# Tuning a minibinder against a nuclear transport factor 2 family protein

The target, a nuclear transport factor 2 family protein from the Streptomyces griseus group (possibly a single domain of it): MDPEVAPDTEPAPSLAELAARLVALTARVTELEDELAVRRLIASYGPAVDSGDAAAAGALWTQDAVYDMDVGVLHGSAGISNMVLGTTHQEIIGGGSAHNIGPALIEVEGGRATAVTYSQIFRGDGDSGFYVWRIAANRWELVRNESGWRIAGRLTRLLDGREEAREILGGAVR

The starting design, an 81-residue minibinder: MSKAEVSKEMLKIIRKHVKDPELRKAMVEALKEVEEDRGKVVETPAEFLRDFWARVREKKIEGYSVENVREAADEMYELFF

Predicted structure:
Amino acid sequence: MDPEVAPDTEPAPSLAELAARLVALTARVTELEDELAVRRLIASYGPAVDSGDAAAAGALWTQDAVYDMDVGVLHGSAGISNMVLGTTHQEIIGGGSAHNIGPALIEVEGGRATAVTYSQIFRGDGDSGFYVWRIAANRWELVRNESGWRIAGRLTRLLDGREEAREILGGAVR
Amino acid sequence: MSKAEVSKEMLKIIRKHVKDPELRKAMVEALKEVEEDRGKVVETPAEFLRDFWARVREKKIEGYSVENVREAADEMYELFF
Repeated sequence: MDPEVAPDTEPAPSLAELAARLVALTARVTELEDELAVRRLIASYGPAVDSGDAAAAGALWTQDAVYDMDVGVLHGSAGISNMVLGTTHQEIIGGGSAHNIGPALIEVEGGRATAVTYSQIFRGDGDSGFYVWRIAANRWELVRNESGWRIAGRLTRLLDGREEAREILGGAVR
Repeated sequence: MSKAEVSKEMLKIIRKHVKDPELRKAMVEALKEVEEDRGKVVETPAEFLRDFWARVREKKIEGYSVENVREAADEMYELFF
């Protein structure tokens, strides 16, 4: 297939033009690959914490990451691992839980990305049923290093009527 | 833990870790506001801390940052969780 069908009066592309096109195409492929990697990383949070795998959960984050929640802040991969090992988290997953992350609105720029998602926590009700325990807005900051993409920051605010959470969502669509 | 005991421990944590006088005053004010609004409604520890931190952030104190409240926030989290 000829990627460019030139009319009889139009000259064939030069080597410089072909090289520039290859550079542009390569950059576009890299951008798409980065977006897919970031999407997978964000989607991995729920499975990691719901499986109770503290090491896997912590490994998703950078060493100096900040997870800014309504109730406090967790610091770094170690802070995340410790949260998974903690009594509160273990009781939540023991009763049945799903930390669901909605589709991500992602912006990638070089080795950095930002994303916005909804999230929900579903919990068992002590019977055969489940309920929606929490609904939140999230802003994620992600970075690529030698080991791949990692979460550098997450700002989570419950959608409980306060403006903070709605501002996170609004920022993603502007 | 009783309401009075929680308030006492929270005040201790704020005084121990928060050095900026304006930020400290704002956090004490936020704590009092949460306690007043909490009156007749039974709240979980998570609801209490959420309301507390939301009120601190709403005061828009120049000295407020995640880093400036880090040690207080960590100890408050441990107190409840």

The site combines strands and loops of the target. Binder helix 3 lies across target Asp70 and Val71 and reaches a charged patch containing Arg157, Arg162 and Glu164, while helix 4 meets target Val71, Val73 and His75. All structures and outcomes here come from computation, with no affinity measured. Each mutant is made from, and compared with, the best binder so far, called the current lead.

## Helix 3 beside the target's loops

With D51A, predicted affinity is lower. Binder Asp51 forms a salt bridge with target Arg162, which a methyl group cannot reproduce, and the mutant has no reliable docked position. The lost charge pair is the likely cause.

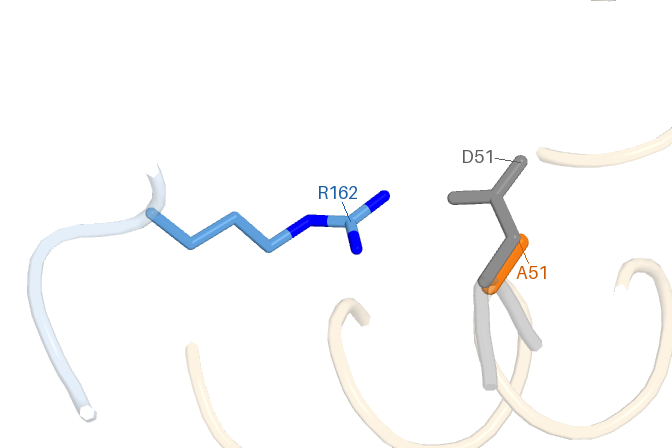
D51A beside target Arg162, with the old side chain in gray, the new one in orange and target residues in blue. Throughout, dashed lines are the polar contacts of just the one model drawn; the discussion ignores those that don't recur across predictions.

A54E is predicted to be deleterious. Binder Ala54 rests against target Arg162, so an acid might seem a natural replacement, yet the mutant cannot be placed with confidence. There may be too little room for glutamate.

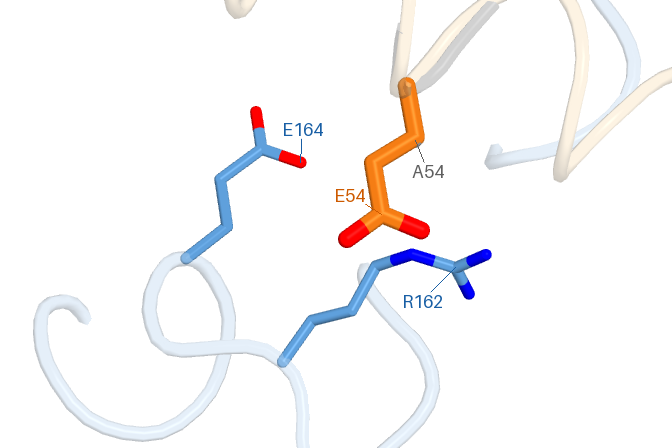
A54E laid onto the earlier design's pose, with target Arg162 and Glu164.

A46F is predicted to stabilize the complex and becomes the current lead. Binder Ala46 only grazes target Val71, whereas the phenyl ring lies against target Val71, Arg134 and Leu158, probably covering nonpolar surface that alanine leaves open. Elsewhere, binder Tyr77 gains contact with target Met69, and binder Arg50 leaves target Leu158.

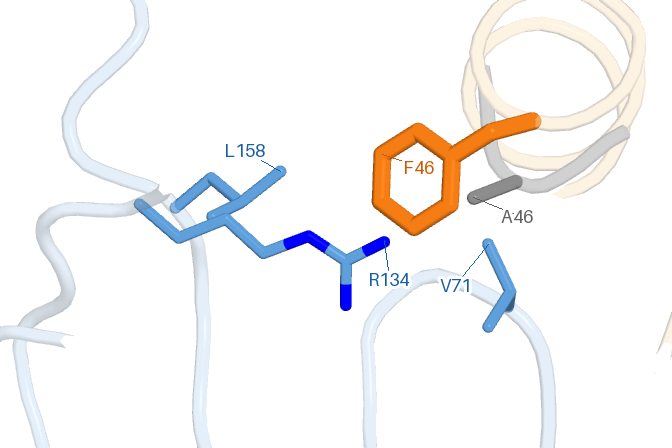
A46F with target Val71, Arg134 and Leu158.

## The charged edges of the interface

For R57V, predicted affinity is much lower. Binder Arg57 lies along target Arg157 and Glu164 and forms a salt bridge with the latter. Valine removes the nearby like charges, but also the reach and the charge pair, and no dependable binding mode remains.

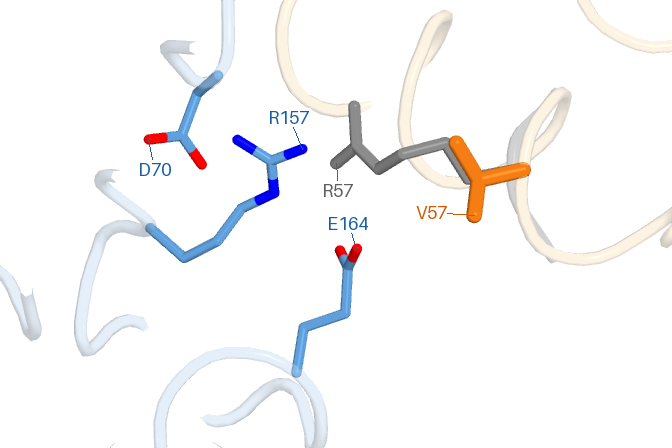
R57V laid onto the earlier design's pose, with target Asp70, Arg157 and Glu164.

R57D is predicted to be strongly deleterious. An acid could in principle pair with target Arg157, but aspartate is short and would sit near target Asp70 and Glu164. The docking becomes uncertain, again suggesting that the bridge to Glu164 matters.

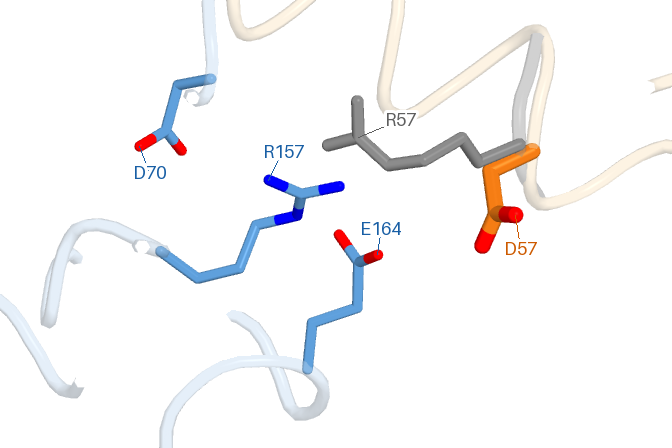
R57D laid onto the earlier design's pose, with target Asp70, Arg157 and Glu164.

R70L is predicted to destabilize the complex substantially. On helix 4, binder Arg70 both leans on target His75 and hydrogen bonds to it. Leucine is shorter and has no polar tip, which may explain why the mutant finds no convincing pose.

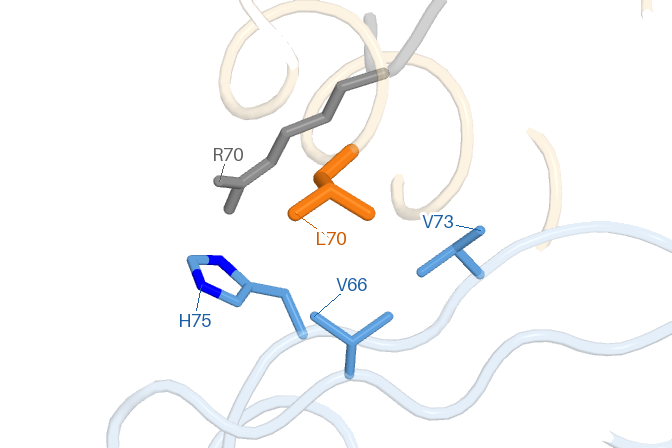
R70L with target Val66, Val73 and His75.

Predicted affinity is far lower with R57W. Tryptophan offers a broad surface but cannot replace the binder's salt bridge to target Glu164, and the modelled placement is unreliable. Bulk alone appears to be no substitute for a flexible, positive side chain.

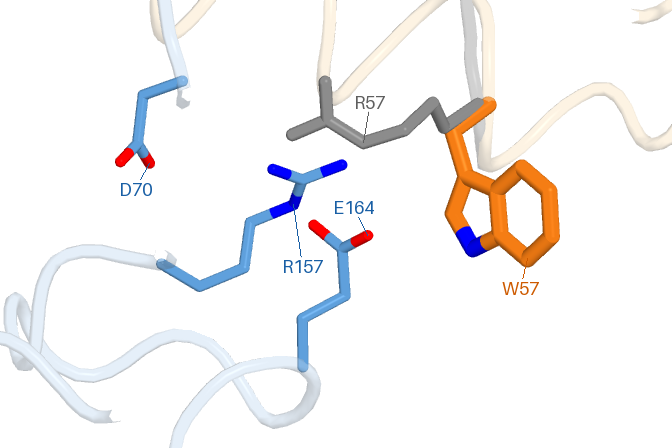
R57W laid onto the earlier design's pose, with target Asp70, Arg157 and Glu164.

D51E is predicted to be neutral, so the current lead stays. Glutamate keeps the salt bridge to target Arg162. Binder Glu58 also pairs with that arginine, and binder Arg50 regains target Leu158, without net benefit. Taken with D51A, this suggests that charge matters more here than exact length.

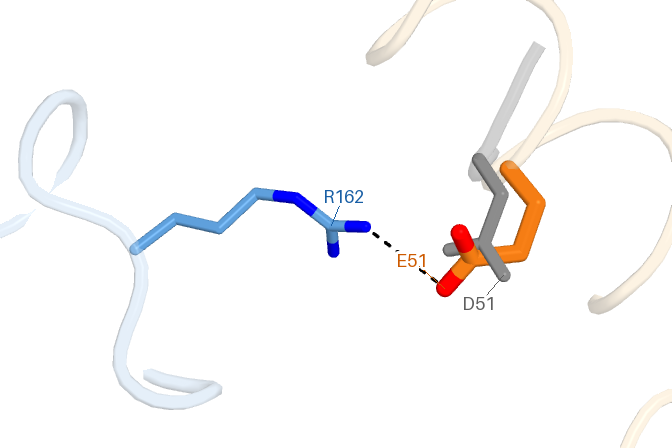
D51E beside target Arg162.

A54Q is predicted to be highly deleterious. The close fit of binder Ala54 against target Arg162 gives way to a complex that cannot be modelled confidently. Since glutamine is uncharged and about as long as glutamate, size is the likelier problem for both.

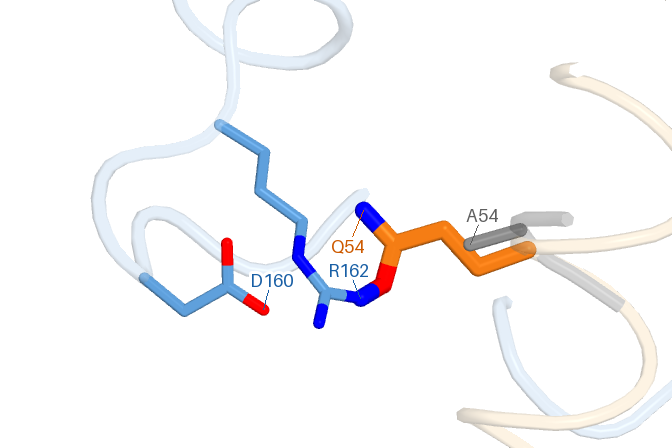
A54Q with target Asp160 and Arg162.

## Helix 4 and the scaffold behind it

With A73N, predicted affinity is higher, and the mutant takes over as the current lead. Binder Ala73 has no consistent partner, but asparagine touches target Gly72 and Val73 and hydrogen bonds to the Val73 backbone. An amide suits the exposed backbone of a strand. This gain seems to outweigh the loss of binder Asp74's hydrogen bond to target His75 and of binder Tyr77's contact with target Val71.

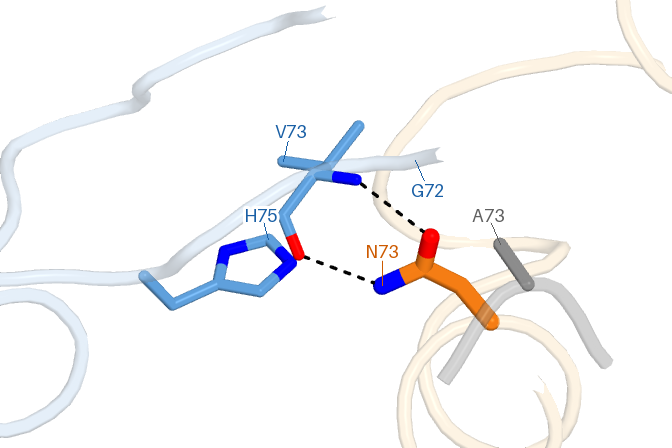
A73N with target Gly72, Val73 and His75.

R70M is predicted to destabilize the complex severely. In the current lead, binder Arg70 rests on target His75 without the earlier hydrogen bond, so a long nonpolar chain might be expected to suffice. Yet methionine, like leucine, yields no trustworthy pose, hinting that arginine's charge or flat guanidinium group contributes.

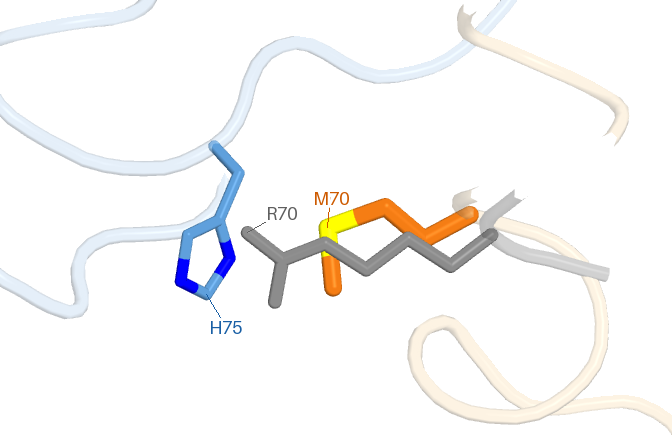
R70M beside target His75.

M27F is predicted to be beneficial and is carried forward. Neither methionine nor phenylalanine at this helix 2 position makes a lasting contact with the target, so the interface does not explain the result. Firmer packing within the binder is one possibility.

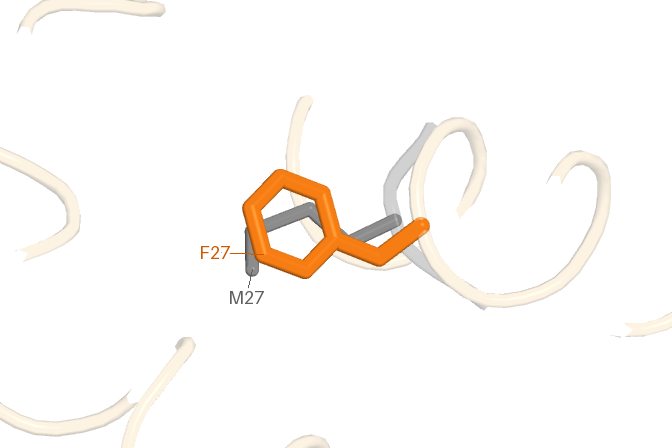
M27F, with no target residue near enough to be drawn.

## Across the helical bundle

For A54E/D74E, predicted affinity is much lower. This time binder Glu54 does form a salt bridge with target Arg162, and binder Glu74 reaches target His75, which aspartate only brushes. Binder Arg50 trades target Leu158 for Asp160 and Arg162, and binder Tyr77 regains target Val71, but binder Arg57 no longer lies against target Glu164. The two mutations cannot be separated here, although A54E alone is also unfavorable. New salt bridges evidently do not guarantee a better prediction.

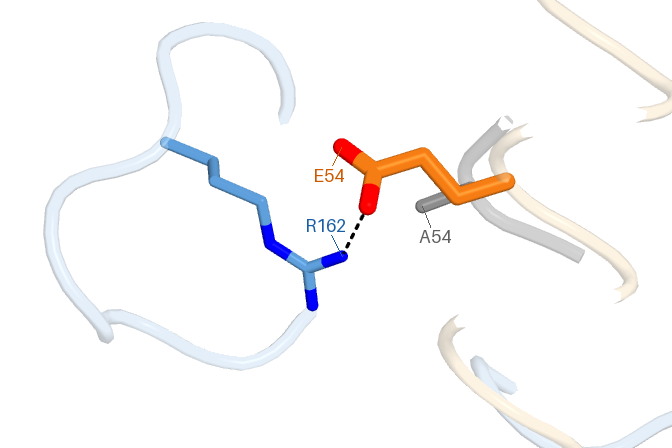
A54E, from the double mutant, beside target Arg162.

R57L/F81L is predicted to be strongly deleterious. It removes the charge that pairs with target Glu164 and the terminal ring that lies on target Val71 and Thr88, leaving the binder's position unresolved. Given the other Arg57 mutants, R57L could account for this by itself, so the effect of F81L is unknown.

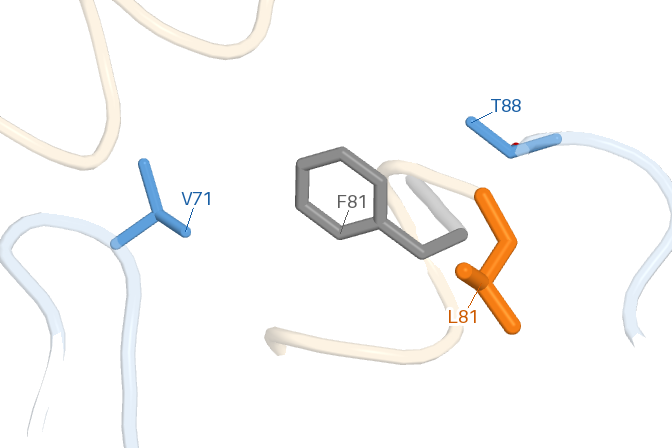
F81L, from the double mutant, laid onto the earlier design's pose with target Val71 and Thr88.

M10V/N68Q is predicted to stabilize the complex, and both mutations join the current lead. Neither position, in helices 1 and 4 respectively, engages the target steadily before or after. A backbone hydrogen bond appears between binder Phe81 and target Thr88, perhaps through a small adjustment of the fold, but neither mutation can be credited individually.

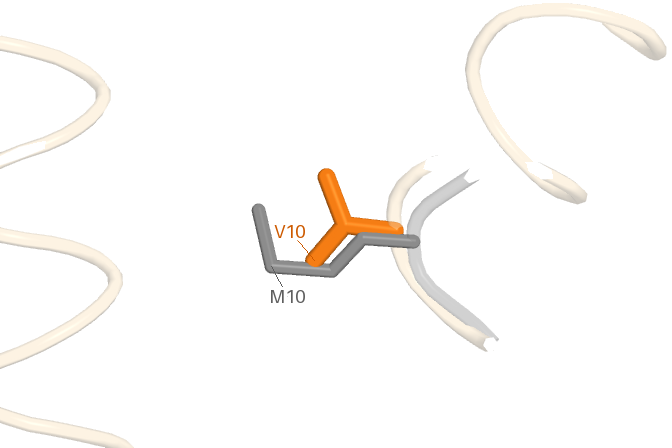
M10V, from the double mutant, with no target residue near enough to be drawn.

Predicted affinity is markedly lower for N73Q/D74S. Binder Gln73 still touches target Val73 but lacks asparagine's hydrogen bond to its backbone, and binder Val66 loses contact with the same residue. Binder Ser74, like the aspartate it replaces, only skims target Val73 and His75. The extra methylene of glutamine plausibly misplaces the amide, though D74S may contribute.

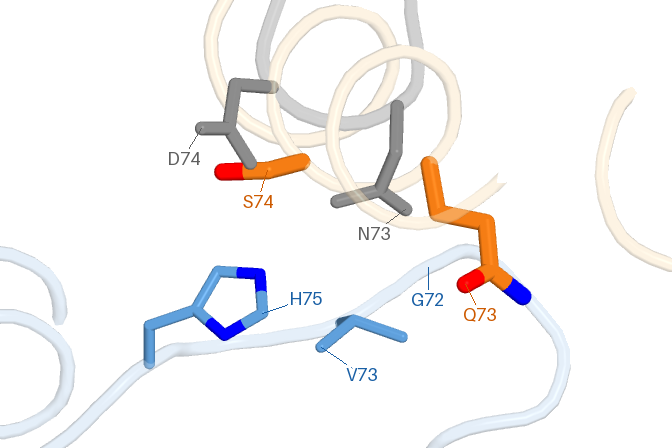
N73Q/D74S with target Gly72, Val73 and His75.

W53F is predicted to destabilize the complex greatly. Binder Trp53 sits against target Val71, whereas phenylalanine keeps no stable contact with the target and the binder shifts position. The larger indole ring probably supplies the reach that seats helix 3.

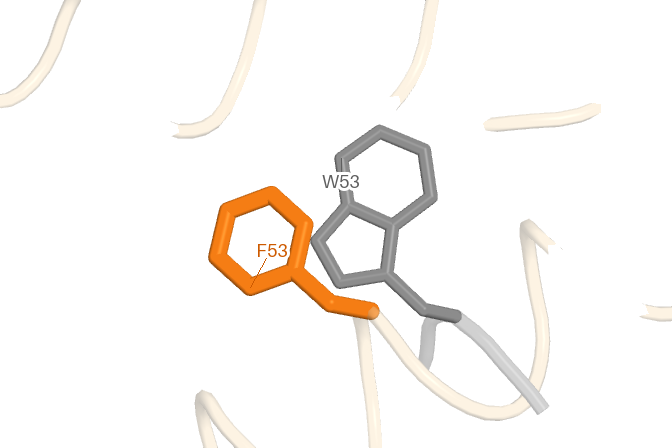
W53F, with the old binder laid onto the new pose and no target residue near enough to be drawn.

## The resulting complex

The best design carries M10V/M27F/A46F/N68Q/A73N. Its predicted affinity is far higher than that of the starting design, and its interface is modelled with confidence.

Its sequence: MSKAEVSKEVLKIIRKHVKDPELRKAFVEALKEVEEDRGKVVETPFEFLRDFWARVREKKIEGYSVEQVREANDEMYELFF

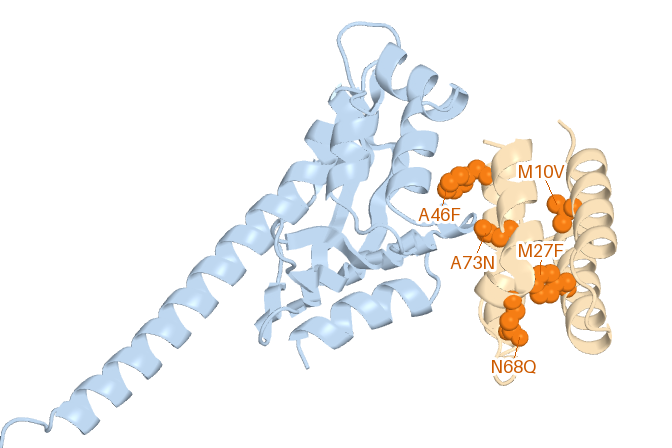
The whole final complex, with the target in pale blue, the binder in pale orange and side chains that differ from the start as orange spheres.

## What this target wants from a binder

The predictions favor a nonpolar cluster around target Val71, supplied by binder Phe46, Leu49, Trp53 and Phe81, with binder Tyr77 alongside on target Met69 and Leu74. Large rings do best at the positions tested singly: phenylalanine over alanine at 46, where it also reaches target Arg134 and Leu158, and tryptophan over phenylalanine at 53.

At the charged patch, they favor an acid of either length at binder position 51 for target Arg162, a small residue at 54, and arginine at 57 for target Glu164. Along the target's strand, they favor asparagine at binder position 73 to bond with the Val73 backbone, and arginine at 70 against His75. Changes away from the interface can also raise predicted affinity, for reasons the contacts leave unclear.

By the same predictions, a designer should avoid removing the charge at binder position 51, placing long side chains at 54, shrinking the ring at 53, or exchanging the arginines at 57 and 70 for nonpolar residues. An acid at 57 is also disfavored, as, less certainly, is a longer amide at 73.